Antibody Fv design against adenine phosphoribosyltransferase from Erysipelotrichia

Target sequence: MNKKQQVILEVDQHVRSIPDFPKPGVLFKDIVPVFEHIDYCQKVIDVMLDELKENKIEFNKIVCPEARGFLFGVPLGLATKTGVVLARKANKLPLPGTKISYELEYGIEALEISKDSIQPGDKVLIVDDLLATGGSAKALGQIIELNKAEVSGVLFYLELTPLKGREALSKYKVLSIVPIET

Starting Fv: VH: QVQLQESGPGLVKPSETLSLTCTVSGGSINFYIYLWGWIRQPPGKGLEWIGSINYKGVAYYNPSLKSRVTISVDTSKNQFSLKMNSMTAADTAVYYCAREHILVPSFSEWEPLDFFLYWGQGTLVTVSS VL: QSALTQPPSVSGAPGQRVAISCTGSSAYIGDDNDVHWYQQLPRTAPKLLIYGNDKRASGVPDRFSGSQSGTSASLVITGLQPEDEADYFCQSYSSSTDETVFGTGTKVTVL

Predicted complex (target, then binder):
């Protein structure tokens, strides 16, 4: 059993199942406890690094969105000695920069990075905790491309496969560690 | 894009049971972040929530209708259904099925909202002898 | 017996502002309850217009806005257009009663 299969097998031990949230009979999956068990968190990061190497993903910058994307982007930056650019909700940054609004099934949201955080020619890895519909990662890809940089890959811890976010990101190399099928 | 389509009889006799099915295409019903709802609207009147169901068969009902309503789900057919007993003329309405969003991703977070995003076109059910 | 009450109708000329209220008990509108709004054009299914009290759904023009304060919510249409003539419904969910409720509905007439 390889490291990735081990991380997948252990997911239910470290992802908290919250019964009856937000409604009776629903079982919500809360990933926050992953960071309470640092040995498992380290295994997840190690698998991410192996996946990046196996897929020959080369990057000199990481971009990750608030809030939980930061929790994977920063450890990867430390492990690879790579600078990490934090994307925030629009109009939250003290030094404004490139902003993209994007449509969701139900509404519009916007992400922003600070001015000059991404330079022309940068090779950027996008990192987030969860791939749902892919909208936020697609918006980050647009921000990167508007700054004359290139998206080298898009990396997630969890993927909600029924939401088909991978298809929305089809122009990029998409990696995910743990698929959630139901 | 996900699409919902109601099917069933347009005419039901008084005291009999209405049976409607909603067929979902372009997306899976077997997923925990959604509920699947039935809403009706008598001609010229407002919307009334009948009930909702999750992918595991846990159902939620309008208390005023609960005694005569059963909602079920068949994930293998990607369908959910409504049965309503003891129909009367007051039950004449357009019946809608809808996908109810109860966990909405936003900026790497989940928001517990509760709204109906995708609706079927509606089917008129007339209760008459 | 409706948990959410709306005025039956409002009207305005093109370009004017109209407001639609939605009032209920604290079980249905309050700190723990978000209000959503739907537009229903004649002979069509309802369409989500505002979600989470004040967020516009995809494709909804800026002239639509929502707000919530206390046990009341409001939908405001500025710059009223002829195509805004429709029925409008508020909706919420109460975790304390496990009920989804729609408001009584408001017909907007453009004069």
């Amino acid at each position: 059993m390889n490291k990735k299969q081990q991380v997948i097998l252990e997911v239910d031990q470290h992802v908290r199942s919250i019964p009856d949230f937000p409604k009776p009979g629903v079982l919500f999956k809360d990933i926050v406890p992953v960071f309470e068990h640092i040995d498992y968190c380290q295994k997840v990061i190690d698998v991410m690094l192996d996946e990046l190497k196996e897929n020959k993903i080369e990057f000199n910058k990481i971009v990750c969105p608030e809030a939980r994307g930061f929790l994977f982007g920063v450890p990867l930056g430390l492990a690879t000695k790579t600078g990490v650019v934090l994307a925030r909700k629009a109009n939250k940054l003290p030094l404004p920069g490139t902003k993209i609004s994007y449509e969701l099934e139900y509404g519009i949201e916007a992400l922003e990075i600070s001015k000059d955080s991404i330079q022309p020619g940068d090779k950027v890895l996008i990192v987030d905790d969860l791939l749902a519909t892919g909208g936020s990662a697609k918006a980050l890809g647009q921000i990167i491309e508007l700054n004359k940089a290139e998206v080298s890959g898009v990396l997630f811890y969890l993927e909600l496969t029924p939401l088909k976010g991978r298809e929305a990101l089809s122009k990029y190399k998409v990696l995910s560690i743990v698929p959630i099928e139901t | 894009q996900v699409q919902l389509q109601e099917s069933g009889p347009g005419l039901v006799k008084p005291s009999e049971t209405l049976s409607l099915t909603c067929t979902v295409s372009g997306g899976s019903i077997n997923f925990y972040i959604y509920l699947w709802g039935w809403i009706r609207q008598p001609p010229g009147k407002g919307l009334e929530w009948i009930g909702s169901i999750n992918y595991k068969g846990v159902a939620y009902y309008n208390p005023s209708l609960k005694s005569r309503v059963t909602i079920s789900v068949d994930t293998s057919k990607n369908q959910f259904s409504l049965k309503m007993n003891s129909m009367t003329a007051a039950d004449t309405a357009v019946y809608y099925c809808a996908r109810e969003h109860i966990l909405v991703p936003s900026f790497s977070e989940w928001e517990p909202l509760d709204f109906f995003l995708y609706w079927g076109q509606g089917t008129l059910v007339t209760v008459s002898s | 017996q409706s948990a959410l009450t709306q005025p039956p109708s409002v009207s305005g000329a093109p370009g004017q502002r109209v407001a639609i209220s939605c009032t209920g008990s604290s079980a249905y509108i309050g700190d723990d309850n978000d209000v959503h709004w739907y537009q229903q054009l004649p002979r069509t299914a309802p369409k989500l217009l505002i979600y989470g009290n004040d967020k516009r759904a995809s494709g909804v023009p800026d002239r639509f806005s929502g707000s919530q304060s206390g046990t009341s919510a409001s939908l405001v249409i500025t710059g009223l257009q002829p195509e805004d003539e429709a029925d409008y419904f508020c909706q919420s969910y109460s975790s304390s009663t496990d009920e989804t409720v729609f408001g009584t509905g408001t017909k907007v007439t453009v004069l």

HC and LC mark the binder's heavy and light chains, and numbering is sequential along each chain. At the site, the long HC CDR3 touches the target loop from Phe21 to Val26, the region around Ala67 and Arg68, and the stretch from Glu105 to Leu111. HC CDR1 lies against target Leu160 and Leu163, while LC CDR2 meets the loop carrying target Tyr106.

All structures and binding outcomes here are computed, not measured. Each candidate is built on and compared with the baseline, the best design so far.

Candidate 1. The binder with HC Tyr60 to Arg and HC Ser108 to Asp is predicted to match the baseline. HC Arg60 gives up the tyrosine's packing and its hydrogen bond to the target Pro24 backbone. HC Asp108 trades a hydrogen bond to target Asp128 for a salt bridge with Lys89, but sits near negatively charged Glu66. Gains and costs may cancel, and neither substitution is kept.

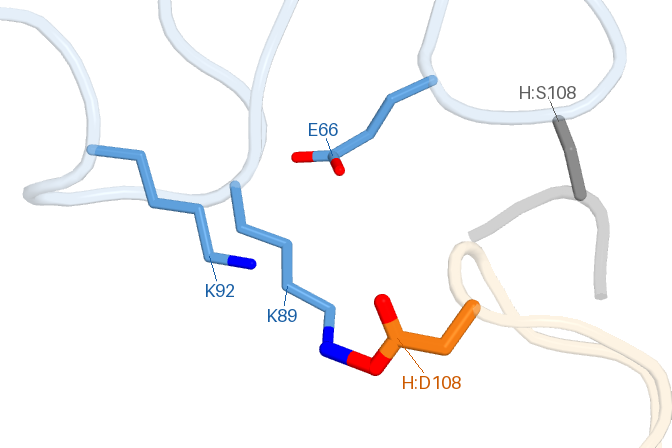
HC Ser108 to Asp, with the old binder overlaid on the new pose, the old side chain gray, the new one orange, and target Glu66, Lys89 and Lys92 blue. In every panel, a dashed line is a polar contact in that particular model; the discussion ignores those that don't recur across predictions.

Candidate 2. HC Phe31 to Trp with LC Arg56 to Thr is annotated as a predicted worse binder. The larger ring keeps target Leu160, Leu163 and Thr182 but loses Pro162, and HC Ile33 comes off target Leu163. LC position 56 only grazes the target either way, so an awkward tryptophan fit is plausible, though not isolated. The baseline stands.

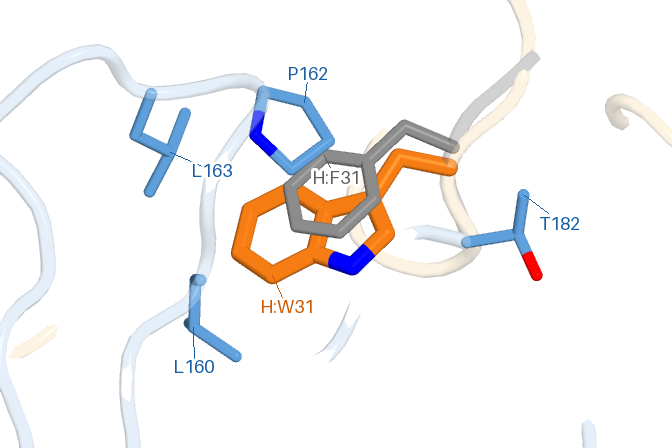
HC Phe31 to Trp beside target Leu160, Pro162, Leu163 and Thr182.

Candidate 3. Bottom line on HC Ser108 to Gly with LC Tyr93 to Asp: predicted binding is essentially unaffected. The serine's hydrogen bonds disappear, and target Lys23 loses both LC Tyr93 packing and its salt bridge with HC Glu100. A new salt bridge from HC Glu109 to target Arg68 may compensate. Neither substitution is kept.

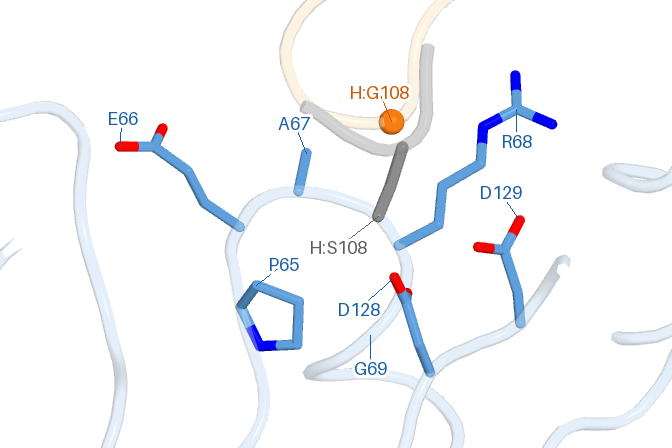
HC Ser108 to Gly near target Glu66, Arg68 and Asp128.

Candidate 4. With HC Ser106 to His and HC Phe107 to Tyr, the interface is predicted to bind better. Histidine preserves the hydrogen bond to target Glu109. Tyrosine still rests against target Lys89, Glu109 and Leu111, and a backbone bond to Ala67 gives way to a side-chain bond to the Ala110 backbone. The added hydroxyl may anchor the ring. Both substitutions enter the baseline.

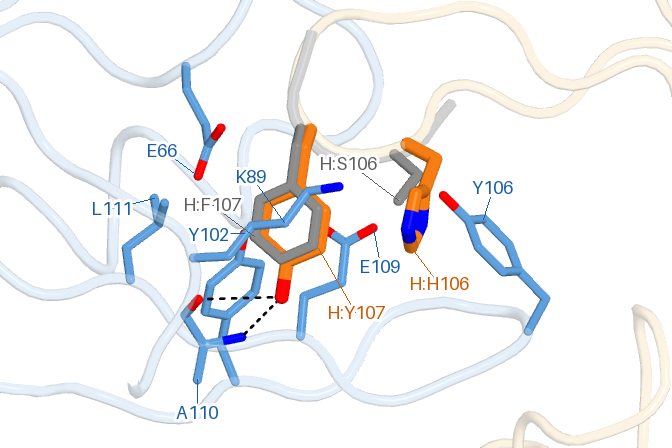
HC Ser106 to His and HC Phe107 to Tyr among target Lys89, Glu109, Ala110 and Leu111.

Candidate 5. The computed binding call for LC Tyr51 to Arg with LC Asp98 to Trp is no change. The framework tyrosine lies against target Tyr106 and Gly107; arginine keeps only Tyr106 but bonds to its backbone. LC Ser58 meanwhile loses bonds to target Leu104 and Tyr106, perhaps offsetting this. LC Trp98 touches target Pro24, as aspartate does. The baseline stands.

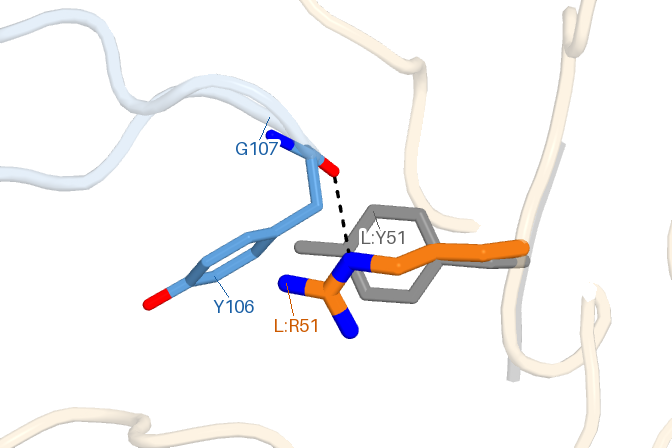
LC Tyr51 to Arg beside target Tyr106 and Gly107.

Candidate 6. The binder with HC Asn30 to Arg and HC Phe31 to Tyr is predicted to underperform the baseline. HC position 30 goes from marginal contact to nothing stable. The ring at HC position 31 retains target Pro162 but loses Leu160, Leu163 and Thr182, suggesting that a hydroxyl suits this largely nonpolar patch poorly. Both are dropped.

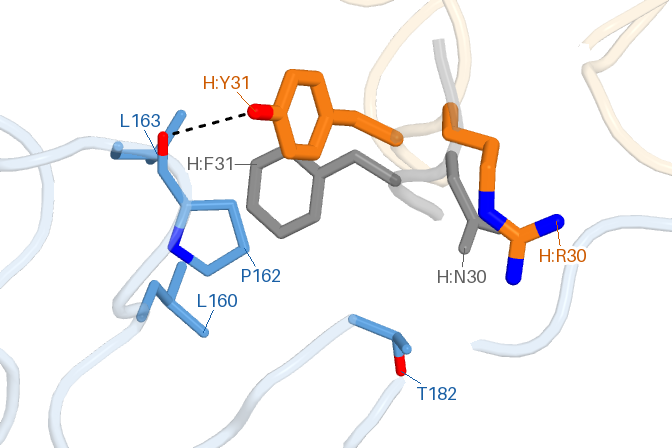
HC Asn30 to Arg and HC Phe31 to Tyr near target Leu160, Pro162, Leu163 and Thr182.

Candidate 7. The computed annotation for LC Tyr93 to Trp is probably a neutral change. Either ring lies against target Lys23, and HC Asp114 adds packing on the same lysine. The larger aromatic appears to do the same job, and tyrosine stays.

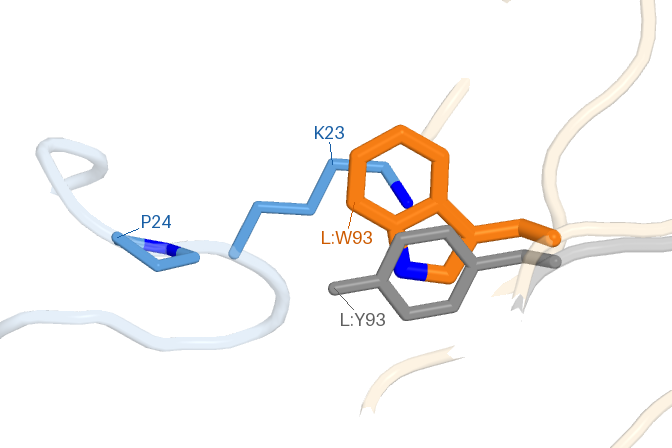
LC Tyr93 to Trp beside target Lys23 and Pro24.

Candidate 8. Bottom line on HC Ile33 to Arg: far poorer predicted binding. Isoleucine touches target Leu163, whereas the arginine variant cannot be placed reliably, leaving no new contacts to interpret. A long, charged side chain may disturb the hydrophobic patch or the shape of HC CDR1. Isoleucine stays.

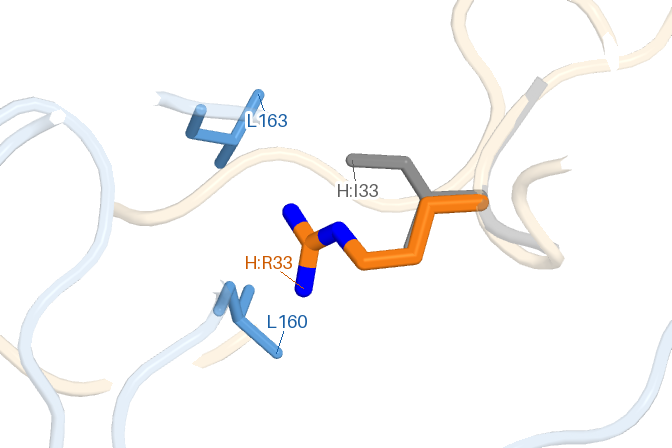
HC Ile33 to Arg with target Leu160 and Leu163.

Candidate 9. With HC Tyr107 to Gly and HC Ser108 to Gly, the interface is predicted to bind worse. Removing the ring removes its packing against target Lys89, Glu109 and Leu111 and its bond to Ala110. HC Gly108 bonds through its backbone to target Arg68, replacing the serine's bond to Asp128. Adjacent glycines may also loosen the loop. The pair is dropped.

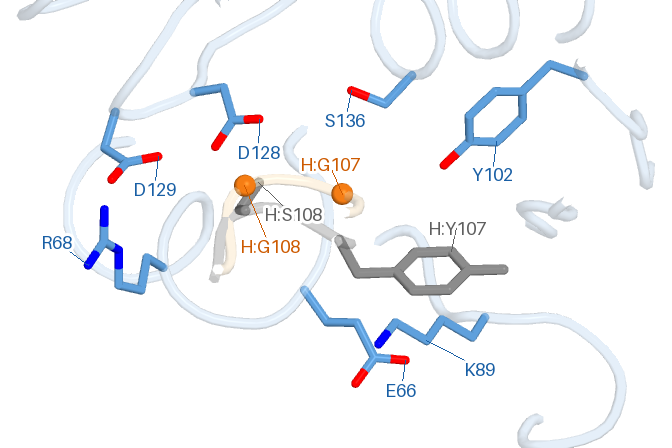
HC Tyr107 to Gly and HC Ser108 to Gly near target Arg68, Lys89, Tyr102 and Asp128.

Candidate 10. The computed binding call for HC Ser108 to Gly with LC Ser58 to Thr is a gain. Threonine keeps the bonds to target Leu104 and Tyr106, adds one to the Gly107 backbone, and packs against Glu103 and Gly107, plausibly helped by its extra methyl group. HC Gly108 again exchanges target Asp128 for Arg68, which also forms a salt bridge with HC Glu109. Neither substitution is tested alone, and both enter the baseline.

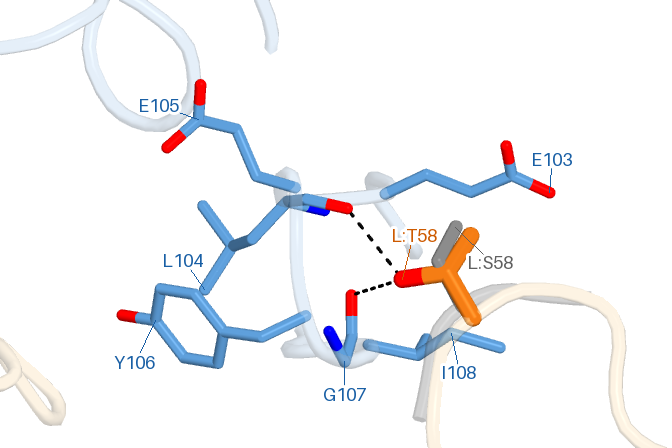
LC Ser58 to Thr beside target Glu103, Leu104, Tyr106 and Gly107.

Candidate 11. The binder with HC Gly108 to Arg and HC Glu109 to Gln is expected to underperform the baseline. HC Arg108 reaches target Pro65 and HC Gln109 only brushes target Ala67, while the hydrogen bond and salt bridge to Arg68 both vanish. Added bulk and a more positive loop probably sit badly beside that arginine. The baseline stands.

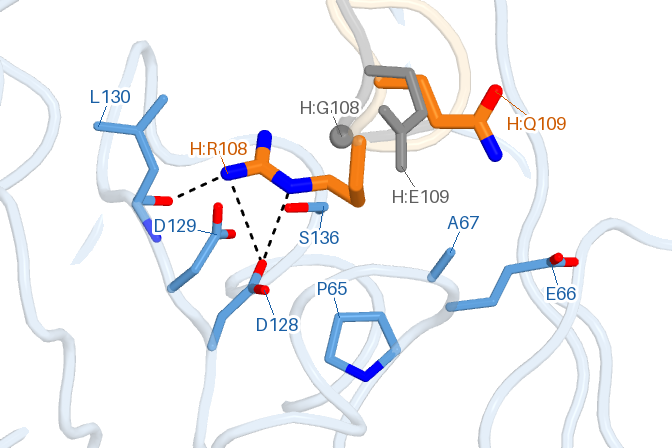
HC Gly108 to Arg and HC Glu109 to Gln near target Pro65, Glu66, Ala67 and Asp128.

Candidate 12. HC Ile102 to Thr is annotated as a predicted better binder. Threonine keeps target Lys23 and Val26 but releases Pro22. HC Leu35 and HC Leu103 now reach target Val26, and HC Tyr32 forms a backbone bond with target Thr182. The smaller residue may let its neighbours settle closer. Contacts explain this only partly, since losses include the HC Tyr60 bond to target Pro24 and the salt bridge to target Arg68. Threonine enters the baseline.

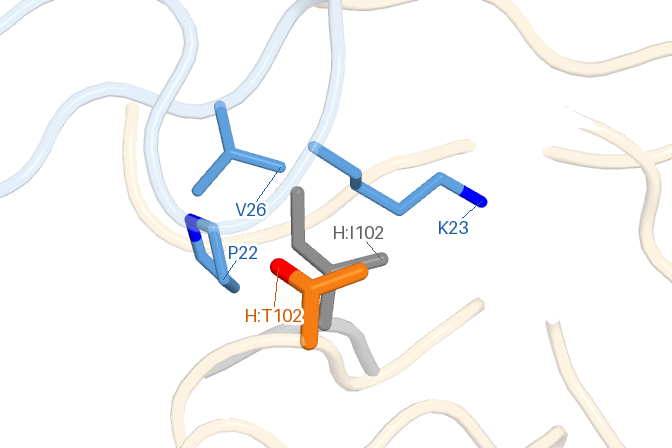
HC Ile102 to Thr beside target Pro22, Lys23 and Val26.

Candidate 13. Bottom line on HC His106 to Ser with HC Pro112 to Gln: modelled binding is about the same. Serine keeps the hydrogen bond to target Glu109 and glutamine keeps the packing against target Pro22, although some contacts elsewhere lapse. This hints that histidine is the lesser contributor in candidate 4, without isolating it. The baseline stands.

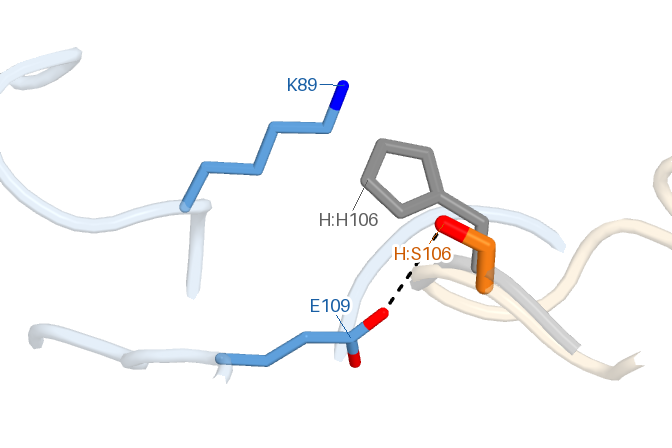
HC His106 to Ser beside target Lys89 and Glu109.

Candidate 14. With HC Tyr107 to His and HC Tyr118 to His, the interface is predicted to bind worse. HC His107 keeps target Lys89 and Leu111 and bonds to Ala67 and Tyr102, but loses Glu109 and Ala110. HC His118 still bonds to target Glu105 but no longer packs against it. Polar contacts from the smaller rings apparently cannot replace the lost surface. Both tyrosines stay.

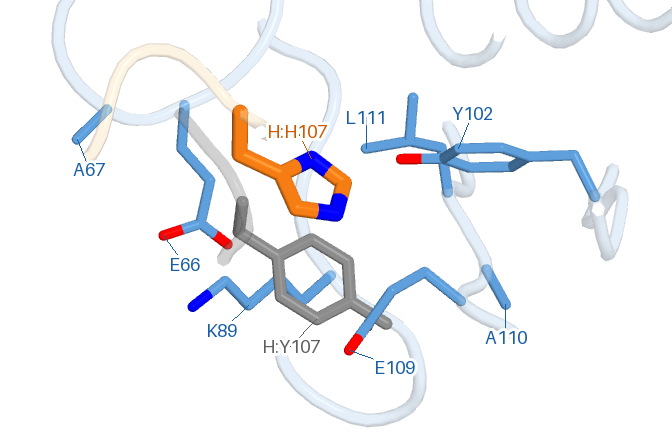
HC Tyr107 to His among target Ala67, Lys89, Tyr102, Glu109 and Leu111.

Candidate 15. The computed binding call for HC Pro105 to Glu is no change. Packing against target Tyr106 goes, but the hydrogen bond from the binder's backbone to that residue survives, suggesting that the proline ring is dispensable. With no gain, proline stays.

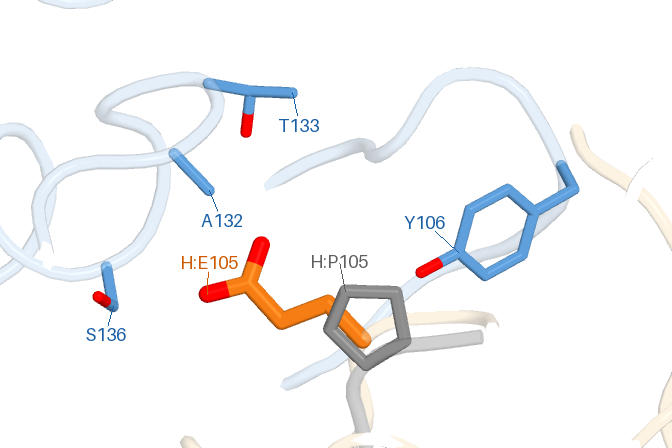
HC Pro105 to Glu near target Tyr106, Ala132, Thr133 and Ser136.

Candidate 16. The binder with HC Pro105 to Leu and HC Gly108 to Lys is predicted to underperform the baseline. Both new residues make only glancing contact, losing the backbone bonds to target Tyr106 and Arg68, and HC Tyr107 loses packing against target Ala110. As in candidate 11, a long cation at HC position 108 may displace the loop, though leucine could contribute. Both are dropped.

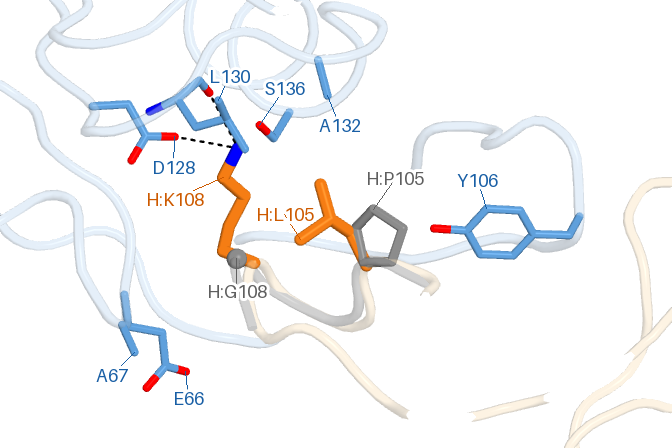
HC Pro105 to Leu and HC Gly108 to Lys near target Glu66, Tyr106, Leu130 and Ala132.

The best design is candidate 12, predicted to bind far better than the start. It carries HC Ile102 to Thr, HC Ser106 to His, HC Phe107 to Tyr, HC Ser108 to Gly and LC Ser58 to Thr.

Final Fv: VH: QVQLQESGPGLVKPSETLSLTCTVSGGSINFYIYLWGWIRQPPGKGLEWIGSINYKGVAYYNPSLKSRVTISVDTSKNQFSLKMNSMTAADTAVYYCAREHTLVPHYGEWEPLDFFLYWGQGTLVTVSS VL: QSALTQPPSVSGAPGQRVAISCTGSSAYIGDDNDVHWYQQLPRTAPKLLIYGNDKRATGVPDRFSGSQSGTSASLVITGLQPEDEADYFCQSYSSSTDETVFGTGTKVTVL

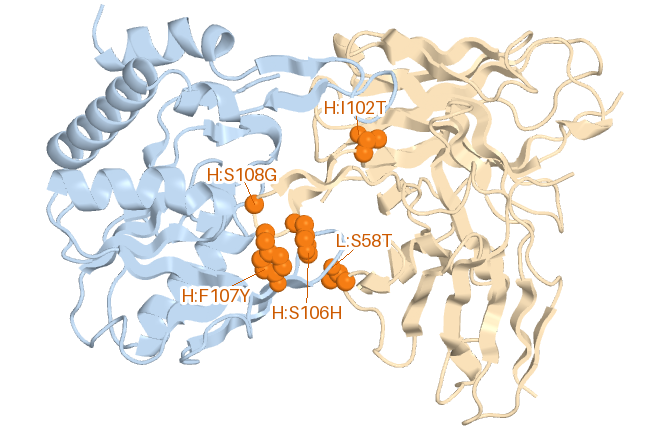
The final complex, with the target pale blue, the binder pale orange and side chains that differ from the start as orange spheres.

Against this target, the predictions favor modest changes that refine the fit. In HC CDR3, they favor tyrosine at position 107, packed against target Lys89 and Leu111 and bonded to the Ala110 backbone. Beside it, they favor a hydrogen-bonding residue at HC position 106 and a small one at HC position 108, with HC Glu109 next to target Arg68. Threonine is favored at LC position 58, along the target Tyr106 loop, and at HC position 102, against target Lys23 and Val26; only the latter gain is isolated.

The favored interface also retains hydrophobic HC Phe31 and HC Ile33 near target Leu163. HC Trp110 packing and the salt bridges to target Lys23 and Glu105 persist, though the binder residues involved are never substituted. LC positions 51, 93 and 98 and HC positions 60 and 112 appear more tolerant.

The predictions weigh most heavily against arginine at HC position 33. On the evidence of paired substitutions, they also disfavor tryptophan or tyrosine at HC position 31, glycine or histidine at HC position 107, and long, positive side chains at HC position 108.